# Reshaping a minibinder for a DjlA-like domain

The starting design is an 89-residue helical minibinder that lays its third helix across a largely hydrophobic face of its target, a co-chaperone DjlA N-terminal domain-containing protein from unclassified Acidobacteriota.

Target: MASTRKKNTTRRATSAGRGARPRVLTVDQAIIAVLIGSMMANDHVSAEESERAHHVTWSMRRFRRRSGDTVGRLIGRVRERIVVEGPAAVVQQASKVIPAAMRPSVLAVAADLVLVDGTLQRQERQFLSELARQLKIAPALALQILKIVAIKNAI

Starting design: GEEFSEEERGGLKTEEARELYKKMNEIKDKLNKISSKEEARELAKEAVKILKKFKDLGNLFLFKFNYVIIVFQLSKFFPDPEEFFSELL

Co-folded model of the target and the binder:
């Protein structure tokens, strides 16, 4: 009975289609989606964000030993998903997939990416607050994480 | 909110915008396939030209989204891709 219920999430690949894509994000795709969503959190281009995107992405223990091709494919898959569903929806899905043990780390790397000089714009603050809520991180812990990252990024 | 398809429709109503979007997707697809740093540099320059046009057309969502994707795609080739984006800043 339970052996047949899971076949419906990745059956079809309609790469250009606008139809539903019921595939569950992998953990790696979910982490990448949060990073992309973090940079989407404001309407501006920041010179430091591009440099920081490189450092945050490639310094993570999870990605630093991965090939550029592997990470590139993760980016490509997440891009396709965002085109169909929009960045907010994909980040929400990502938050459900990220294992509980990783969630504080994911909030920290997202904050590291957007806290360029230790400060946050309103849209970025709203994004990180909502991300912490979706990741089910206790507000006190989320605040501590944001505070420490802001301290680190001030210099 | 969730307006990616709405902004995509709004930003893609002219033939010029549709051509730019198609070219940008081709660049992004090529960046996934190549391993040459020199090819990536040339593709980055092409992408920046298109990003400037999205900015000039006033479609800030397409501008920001494509900028973010290109930044991440270039990260495997360049530790500091800022050099390509100075014109956008």

The binder's Phe65, Val68 and Phe72 cover a patch that includes the target's Ile36, Met39 and Met40. Binder Lys64 hydrogen-bonds to the backbone around target Asn42, while binder Asp29 and Lys76 form salt bridges with target Arg79 and Asp69, respectively.

All structures here, and all verdicts on whether binding rises, falls or holds, come from computation rather than measurement. Each design modifies the binder and is compared with the reference, the best design so far.

## E2F, F72M and F85L

What happens when phenylalanines are added and removed together?

Prediction: Computed binding goes down. In the middle of the interface, Met72 keeps the target's Ile36, Met39 and Ile75 but loses Leu35 and Ala53. The new N-terminal Phe2 reaches target Met40 and Pro87, and Leu85 gives up a marginal contact. Losing the central ring may cost more than the peripheral one returns. The starting design remains the reference.

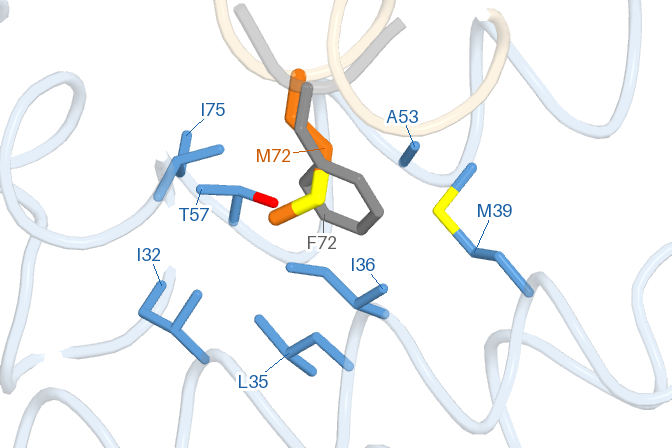
F72M near target Leu35, Ile36, Met39 and Ala53, with the old side chain gray, the new one orange and target residues blue. Only one of the repeated predictions is pictured each time, with dashes for its possible hydrogen bonds; the description keeps to bonds found in a majority of the models.

## E2K, F61L, P79L and L89P

How does the binder respond to changes around its edges?

Prediction: The combination is predicted to be severely damaging, and no reliable complex emerges. In the reference, Phe61 rests on target Met40 and Pro87, Pro79 on target His54, and Leu89 on target Val45 and Ser46, while Glu2 has no stable partner. Without a bound structure, no single change can be blamed.

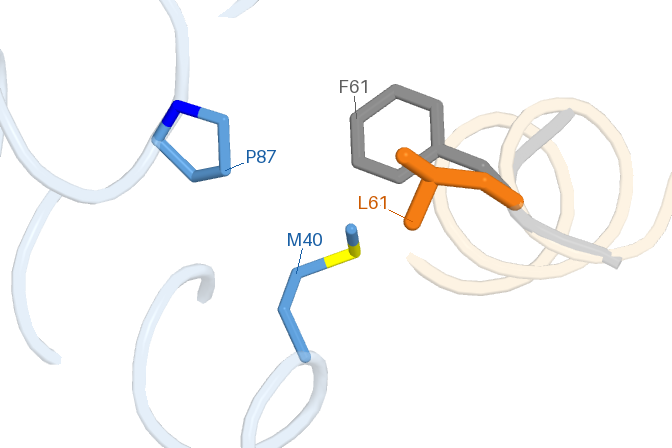
F61L, overlaid on the reference pose, beside target Met40 and Pro87.

## F61Y, F72V and S75E

What do these changes along helix 3 do?

Prediction: Computed binding drops sharply, leaving no trustworthy pose. Valine is much smaller than the central Phe72, glutamate puts a charge where Ser75 hydrogen-bonds to target His54 and Trp58, and Tyr61 adds a hydroxyl to a ring in hydrophobic surroundings. Any of these could contribute.

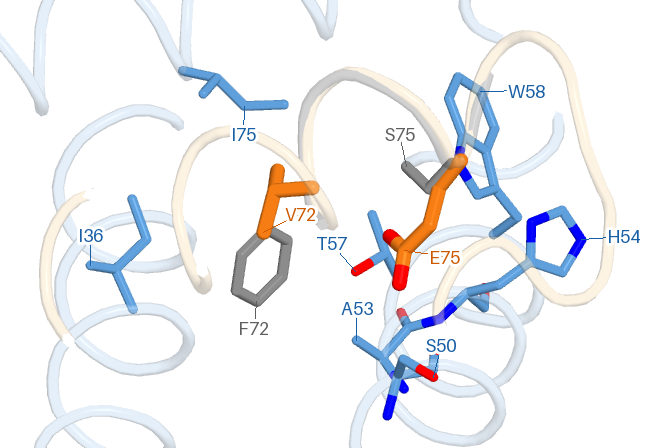
F72V and S75E, overlaid on the reference pose, near target Ile36, His54 and Trp58.

## N25R, D29E, F63M and F65D

What follows from reworking the side that faces target Arg79?

Prediction: This set is predicted to be very damaging, and its placement is uncertain. Asn25 and Asp29 originally lie by target Arg79, and binder Phe63 touches target Val45. The likeliest problem is Asp65, a short, charged replacement for a ring covering target Met40, Ile82 and Val83.

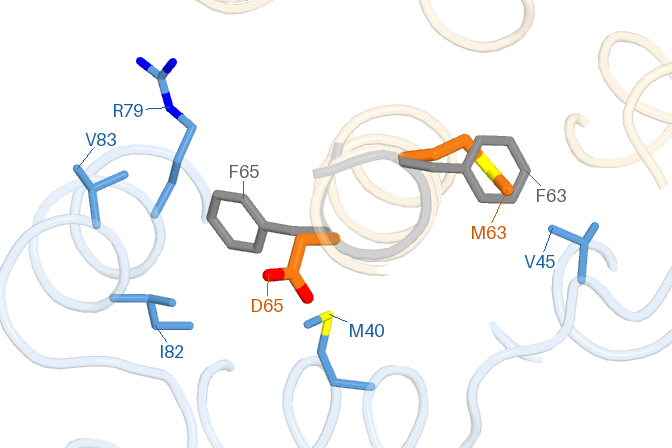
F65D and F63M, overlaid on the reference pose, near target Met40, Val45, Ile82 and Val83.

## K28R, K76F and P79L

What comes of a different basic residue and two hydrophobic replacements?

Prediction: Computed binding goes up, and all three changes are carried into a new reference. Lys76 had paired with target Asp69. As the binder shifts, Phe76 settles against the target's Thr57, Phe63, Val71 and Ile75, suggesting that this spot rewards nonpolar bulk more than an exposed salt bridge.

Arg28 still sits near the like-charged target Arg79 but adds a hydrogen bond to the backbone of target Gly72. Leu79 forms a backbone hydrogen bond with target His54, where proline only made contact.

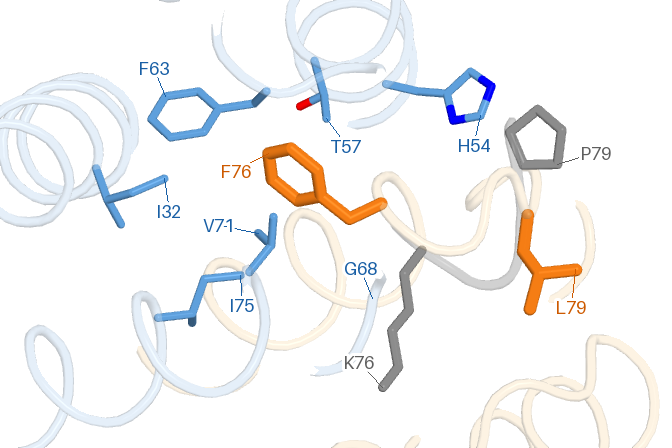
K76F and P79L among target His54, Thr57, Phe63, Val71 and Ile75.

## F4Y, F65Y and E82D

How much do two hydroxyls and a shorter acid matter?

Prediction: They are predicted to be strongly damaging. Tyr65 keeps the old contacts and adds a hydrogen bond to the backbone of target Arg79, but Tyr4 leaves target Met40, and Asp82 still faces the like-charged target Glu51. The binder moves, losing the hydrogen bonds just gained by Arg28 and Leu79. Accommodating the hydroxyl at position 65 may disturb the fit elsewhere.

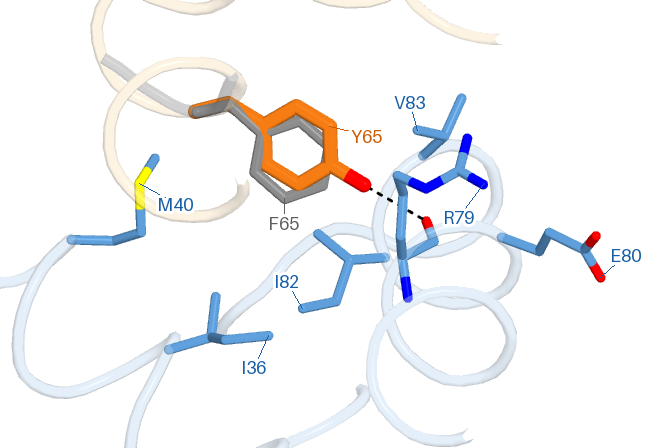
F65Y beside target Met40, Arg79, Ile82 and Val83.

## N25V, F65L and Y67L

What is the effect of aliphatic side chains at these positions?

Prediction: The changes are predicted to be tolerated, with no clear gain, so the reference stays. Leu65 touches the same target residues as phenylalanine, and binder Phe61 reaches target Ile82 and Val83 in a shifted pose. Val25 loses a hydrogen bond to target Arg79. Leu67 keeps target Val45 but drops the bonds to Ser46 and Ser50. Better packing may offset these polar losses.

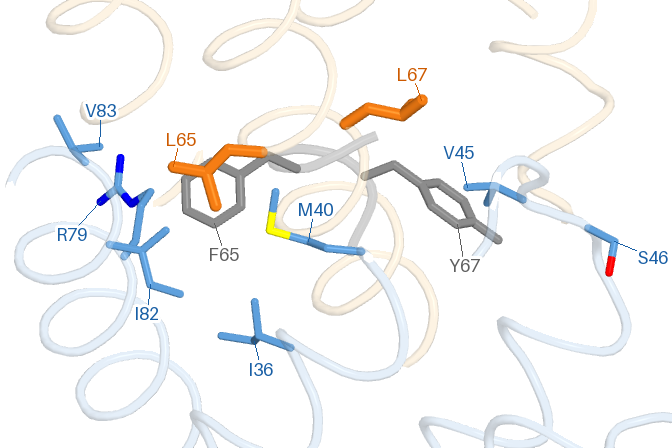
F65L and Y67L near target Met40, Val45, Ser46 and Ile82.

## R9K, S75N and F76M

What happens with changes at the end of helix 3 and in the N-terminal loop?

Prediction: Computed binding falls steeply. Met76 touches only target Gly68, abandoning the hydrophobic surface that phenylalanine covered, which is a plausible cause. Asn75 keeps a hydrogen bond to target His54 but loses Thr57, and Lys9 gives up arginine's contact with target Gly86.

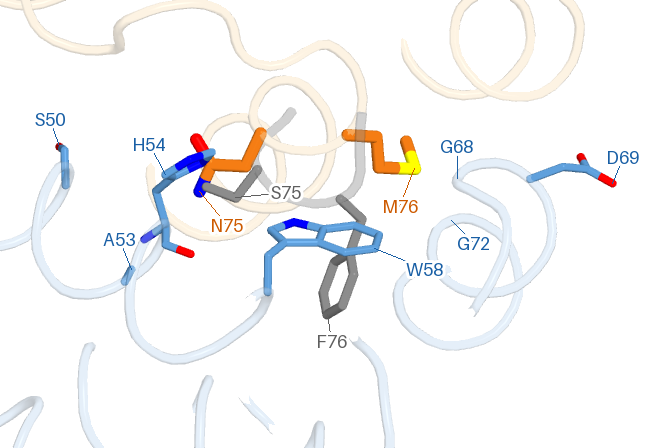
F76M and S75N near target His54, Trp58 and Gly68.

## N25H, F78Y and E82K

How does a charge reversal opposite target Glu51 fare in this company?

Prediction: The design is predicted to be damaging to binding. Lys82 turns a repulsion into a salt bridge with target Glu51, while His25 and Tyr78 preserve contacts with target Arg79 and Trp58, respectively. These contacts do not explain the decline. Elsewhere, binder Tyr21 leaves target Arg79 and Arg28 loses its hydrogen bond, which may matter more.

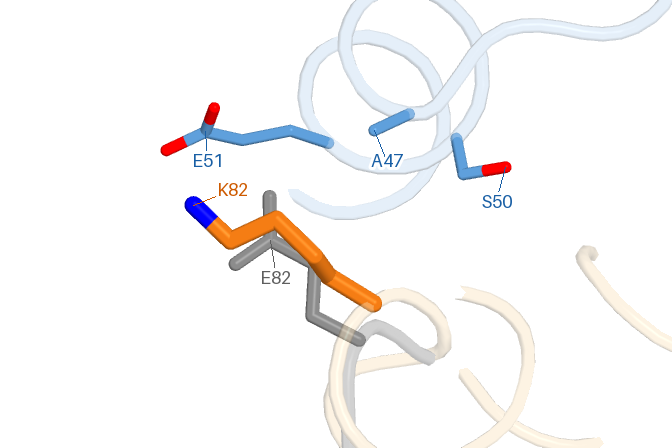
E82K beside target Ala47, Ser50 and Glu51.

## D56E, F65L, F78D and D80H

What does F65L do alongside changes to the loop after helix 3?

Prediction: This combination is predicted to be advantageous and becomes the reference. Asp78 stays against target Trp58 and adds a hydrogen bond to His54. His80, replacing a barely engaged aspartate, lies against target Glu51 and His54 and hydrogen-bonds to Glu51. Removing an acid beside that glutamate plausibly helps.

Leu65 loses target Val83, but binder Phe61 again moves onto Ile82 and Val83. Glu56 comes along without a lasting contact.

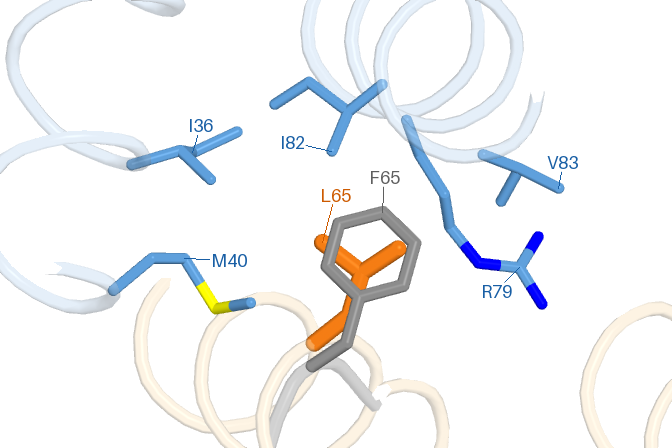
F65L near target Met40, Arg79, Ile82 and Val83.

## R9F, Y67I, F76L and F77L

What happens when helix 3 trades rings for branched chains and position 9 gains a ring?

Prediction: Computed binding goes down substantially. Leu76 keeps target Val71 but loses Thr57, and Ile67 keeps target Val45 but loses Ser50. Neither Phe9 nor Leu77 holds a target contact. Because leucine at 67 appeared in a tolerated design, the missing Ser50 bond alone is an unlikely explanation. Reduced coverage at 76 is a stronger suspect.

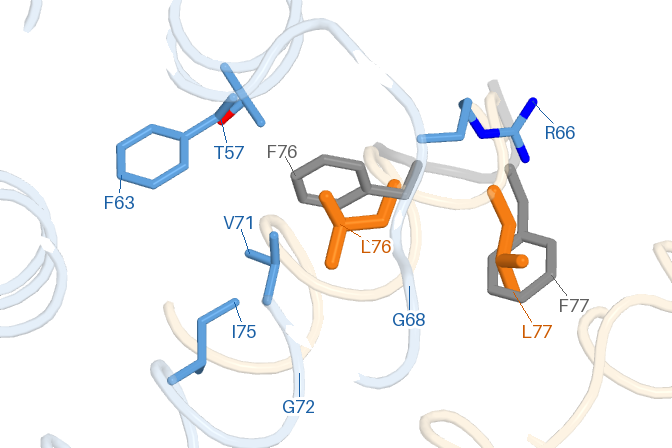
F76L and F77L near target Thr57, Phe63, Val71 and Ile75.

## R28K, L65F and F72Y

What do two reversions and a central tyrosine bring?

Prediction: They are predicted to be highly damaging. Tyr72 hydrogen-bonds to target Thr57 and touches Ile75 but loses Leu35. Lys28 lacks arginine's bond to target Gly72, and Phe65 regains target Val83 as binder Phe61 leaves Ile82. The hydroxyl may suit the hydrophobic center poorly, though the reversions also undo parts of earlier gains.

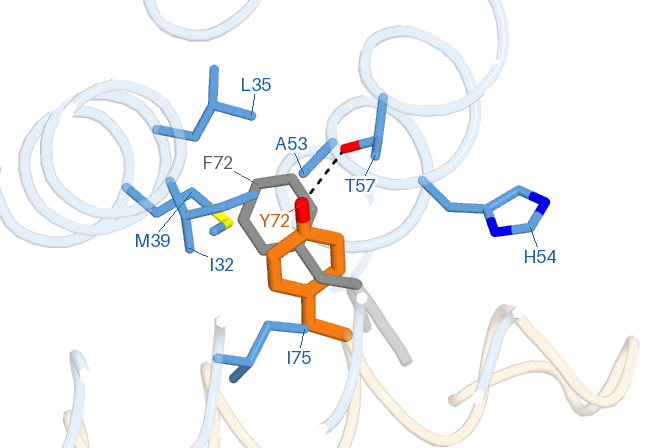
F72Y among target Leu35, Met39, Ala53 and Thr57.

## K33S, V68I and I69V

What does moving a methyl group between neighbors do, together with K33S?

Prediction: Computed binding goes up, making this the new reference. Ile68 reaches target Met40 as well as Ile36 and Met39. The smaller Val69 releases target Ile36 but keeps Ile75 and Arg79. Nearby, binder Phe72 gains target Val56, so the swap may seat the helix more snugly. Position 33 has no persistent contact before or after.

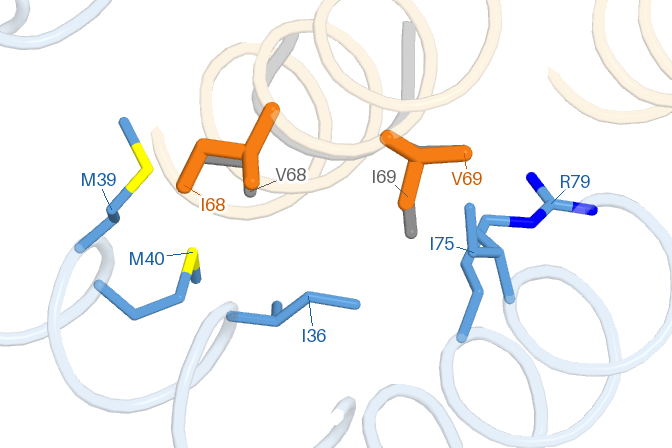
V68I and I69V against target Ile36, Met39, Met40, Ile75 and Arg79.

## F61E, D78W and L89Y

How does the interface take an acid at 61 and larger rings at its rim?

Prediction: Computed binding goes down. Trp78 rests on target Trp58, and Tyr89 adds target Ser46 to its contacts. Glu61, however, only grazes the target where phenylalanine covered Met40, Ile82 and Val83. The rim probably cannot repay that hydrophobic loss.

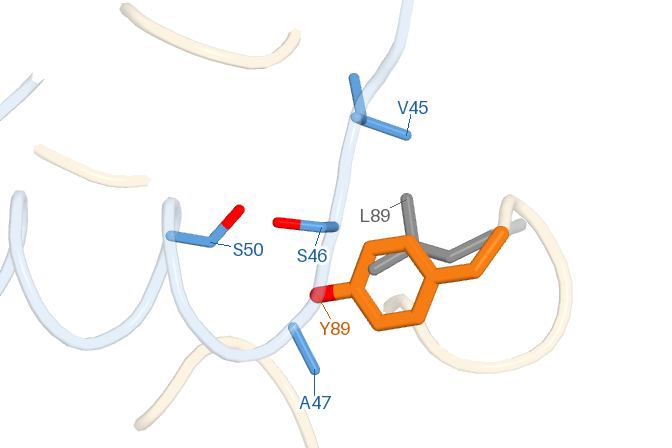
L89Y beside target Val45, Ser46 and Ala47.

## F4R, R9K and D78S

How sensitive are these loop positions?

Prediction: The changes are predicted to be tolerated, and the reference is unchanged. Position 4 is off the target either way, Lys9 loses target Gly86, and Ser78 only brushes target His54, as Asp78 does in the current reference. This suggests R9K was not the main problem in its earlier appearance.

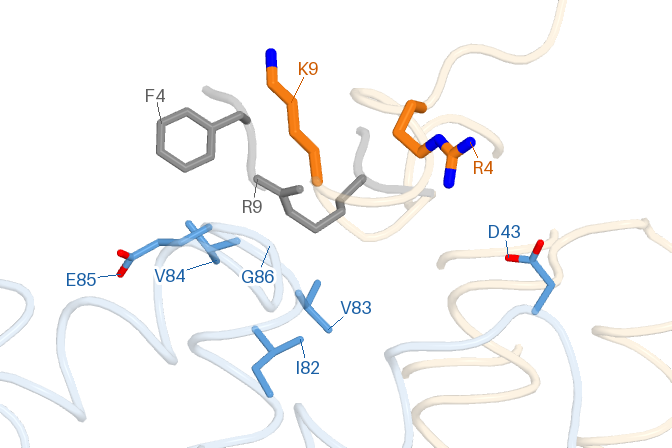
R9K and F4R near target Val83, Val84 and Gly86.

## R28H, L65G and Y67T

What is the effect of smaller residues at these contact positions?

Prediction: Computed binding falls drastically, with no dependable pose. Glycine removes the side chain lying on target Met40 and Ile82 and may destabilize helix 3. His28 and Thr67 are also shorter than the residues that reach target Gly72 and Ser50, respectively.

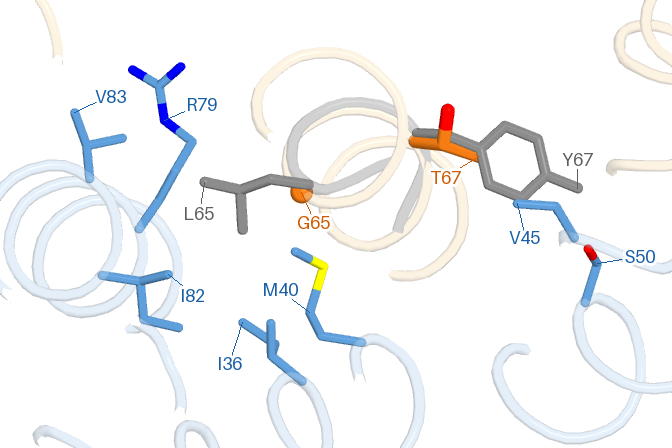
L65G and Y67T, overlaid on the reference pose, near target Met40, Val45, Ser50 and Ile82.

## R28E, L65F, Y67E and I68T

What follows from a more polar, acidic face with Phe65 restored?

Prediction: The set is predicted to be severely damaging, and the binder cannot be placed reliably. Glu28 might complement target Arg79 but cannot donate arginine's hydrogen bond. Thr68 puts a hydroxyl where isoleucine meets target Ile36, Met39 and Met40, and Glu67 puts a charge by target Val45. Their effects cannot be separated from that of Phe65.

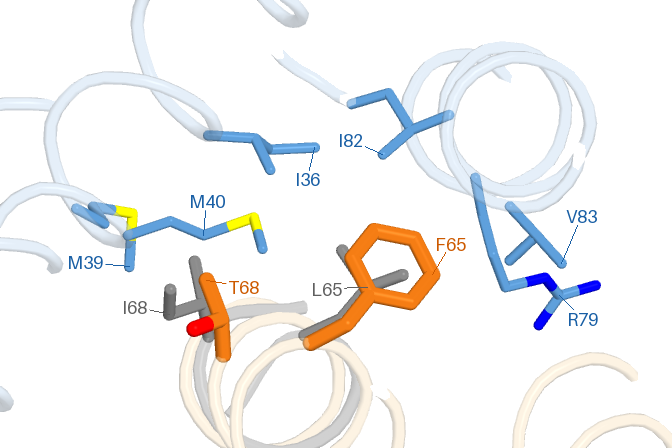
L65F and I68T near target Ile36, Met39, Met40 and Ile82.

## What this target wants

The best design carries K28R, K33S, D56E, F65L, V68I, I69V, K76F, F78D, P79L and D80H. Its modelled interface is confident, and its predicted binding is far better than the start's.

Final design: GEEFSEEERGGLKTEEARELYKKMNEIRDKLNSISSKEEARELAKEAVKILKKFKELGNLFLFKLNYIVIVFQLSFFDLHPEEFFSELL

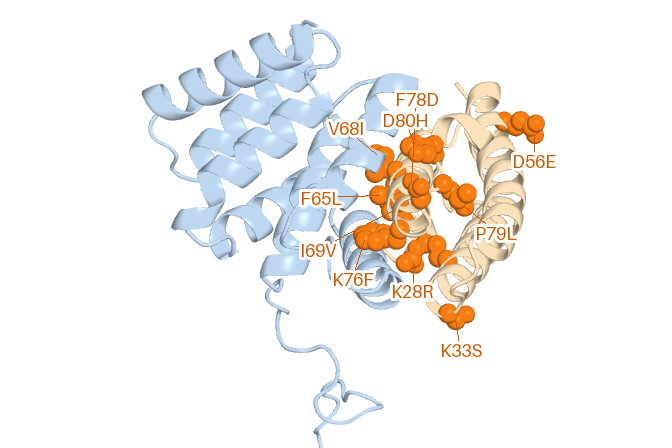
The final complex, with the target pale blue, the binder pale orange and side chains that differ from the start as orange spheres.

Changes always came in groups, so preferences at single positions are inferences. The predictions favor a hydrophobic stripe along binder helix 3: Phe61 and Leu65 over target Met40 and Ile82, Ile68 and Phe72 over target Ile36 and Met39, a compact Val69 by target Ile75, and Phe76 against target Thr57 and Val71.

Around that stripe, they favor hydrogen-bonding side chains: binder Arg28 toward target Gly72, Lys64 toward the loop around target Asn42, a small Ser75 by target Thr57, and His80 toward target Glu51 and His54. Binder position 67 can be tyrosine or leucine, while positions 4, 9 and 78 allow some variation.

The predictions argue against replacing Phe72 or Phe76, putting charges or hydroxyls into the stripe, or removing the side chain at 65. An added salt bridge or rim contact is not expected to make up for a poorer fit in the hydrophobic center.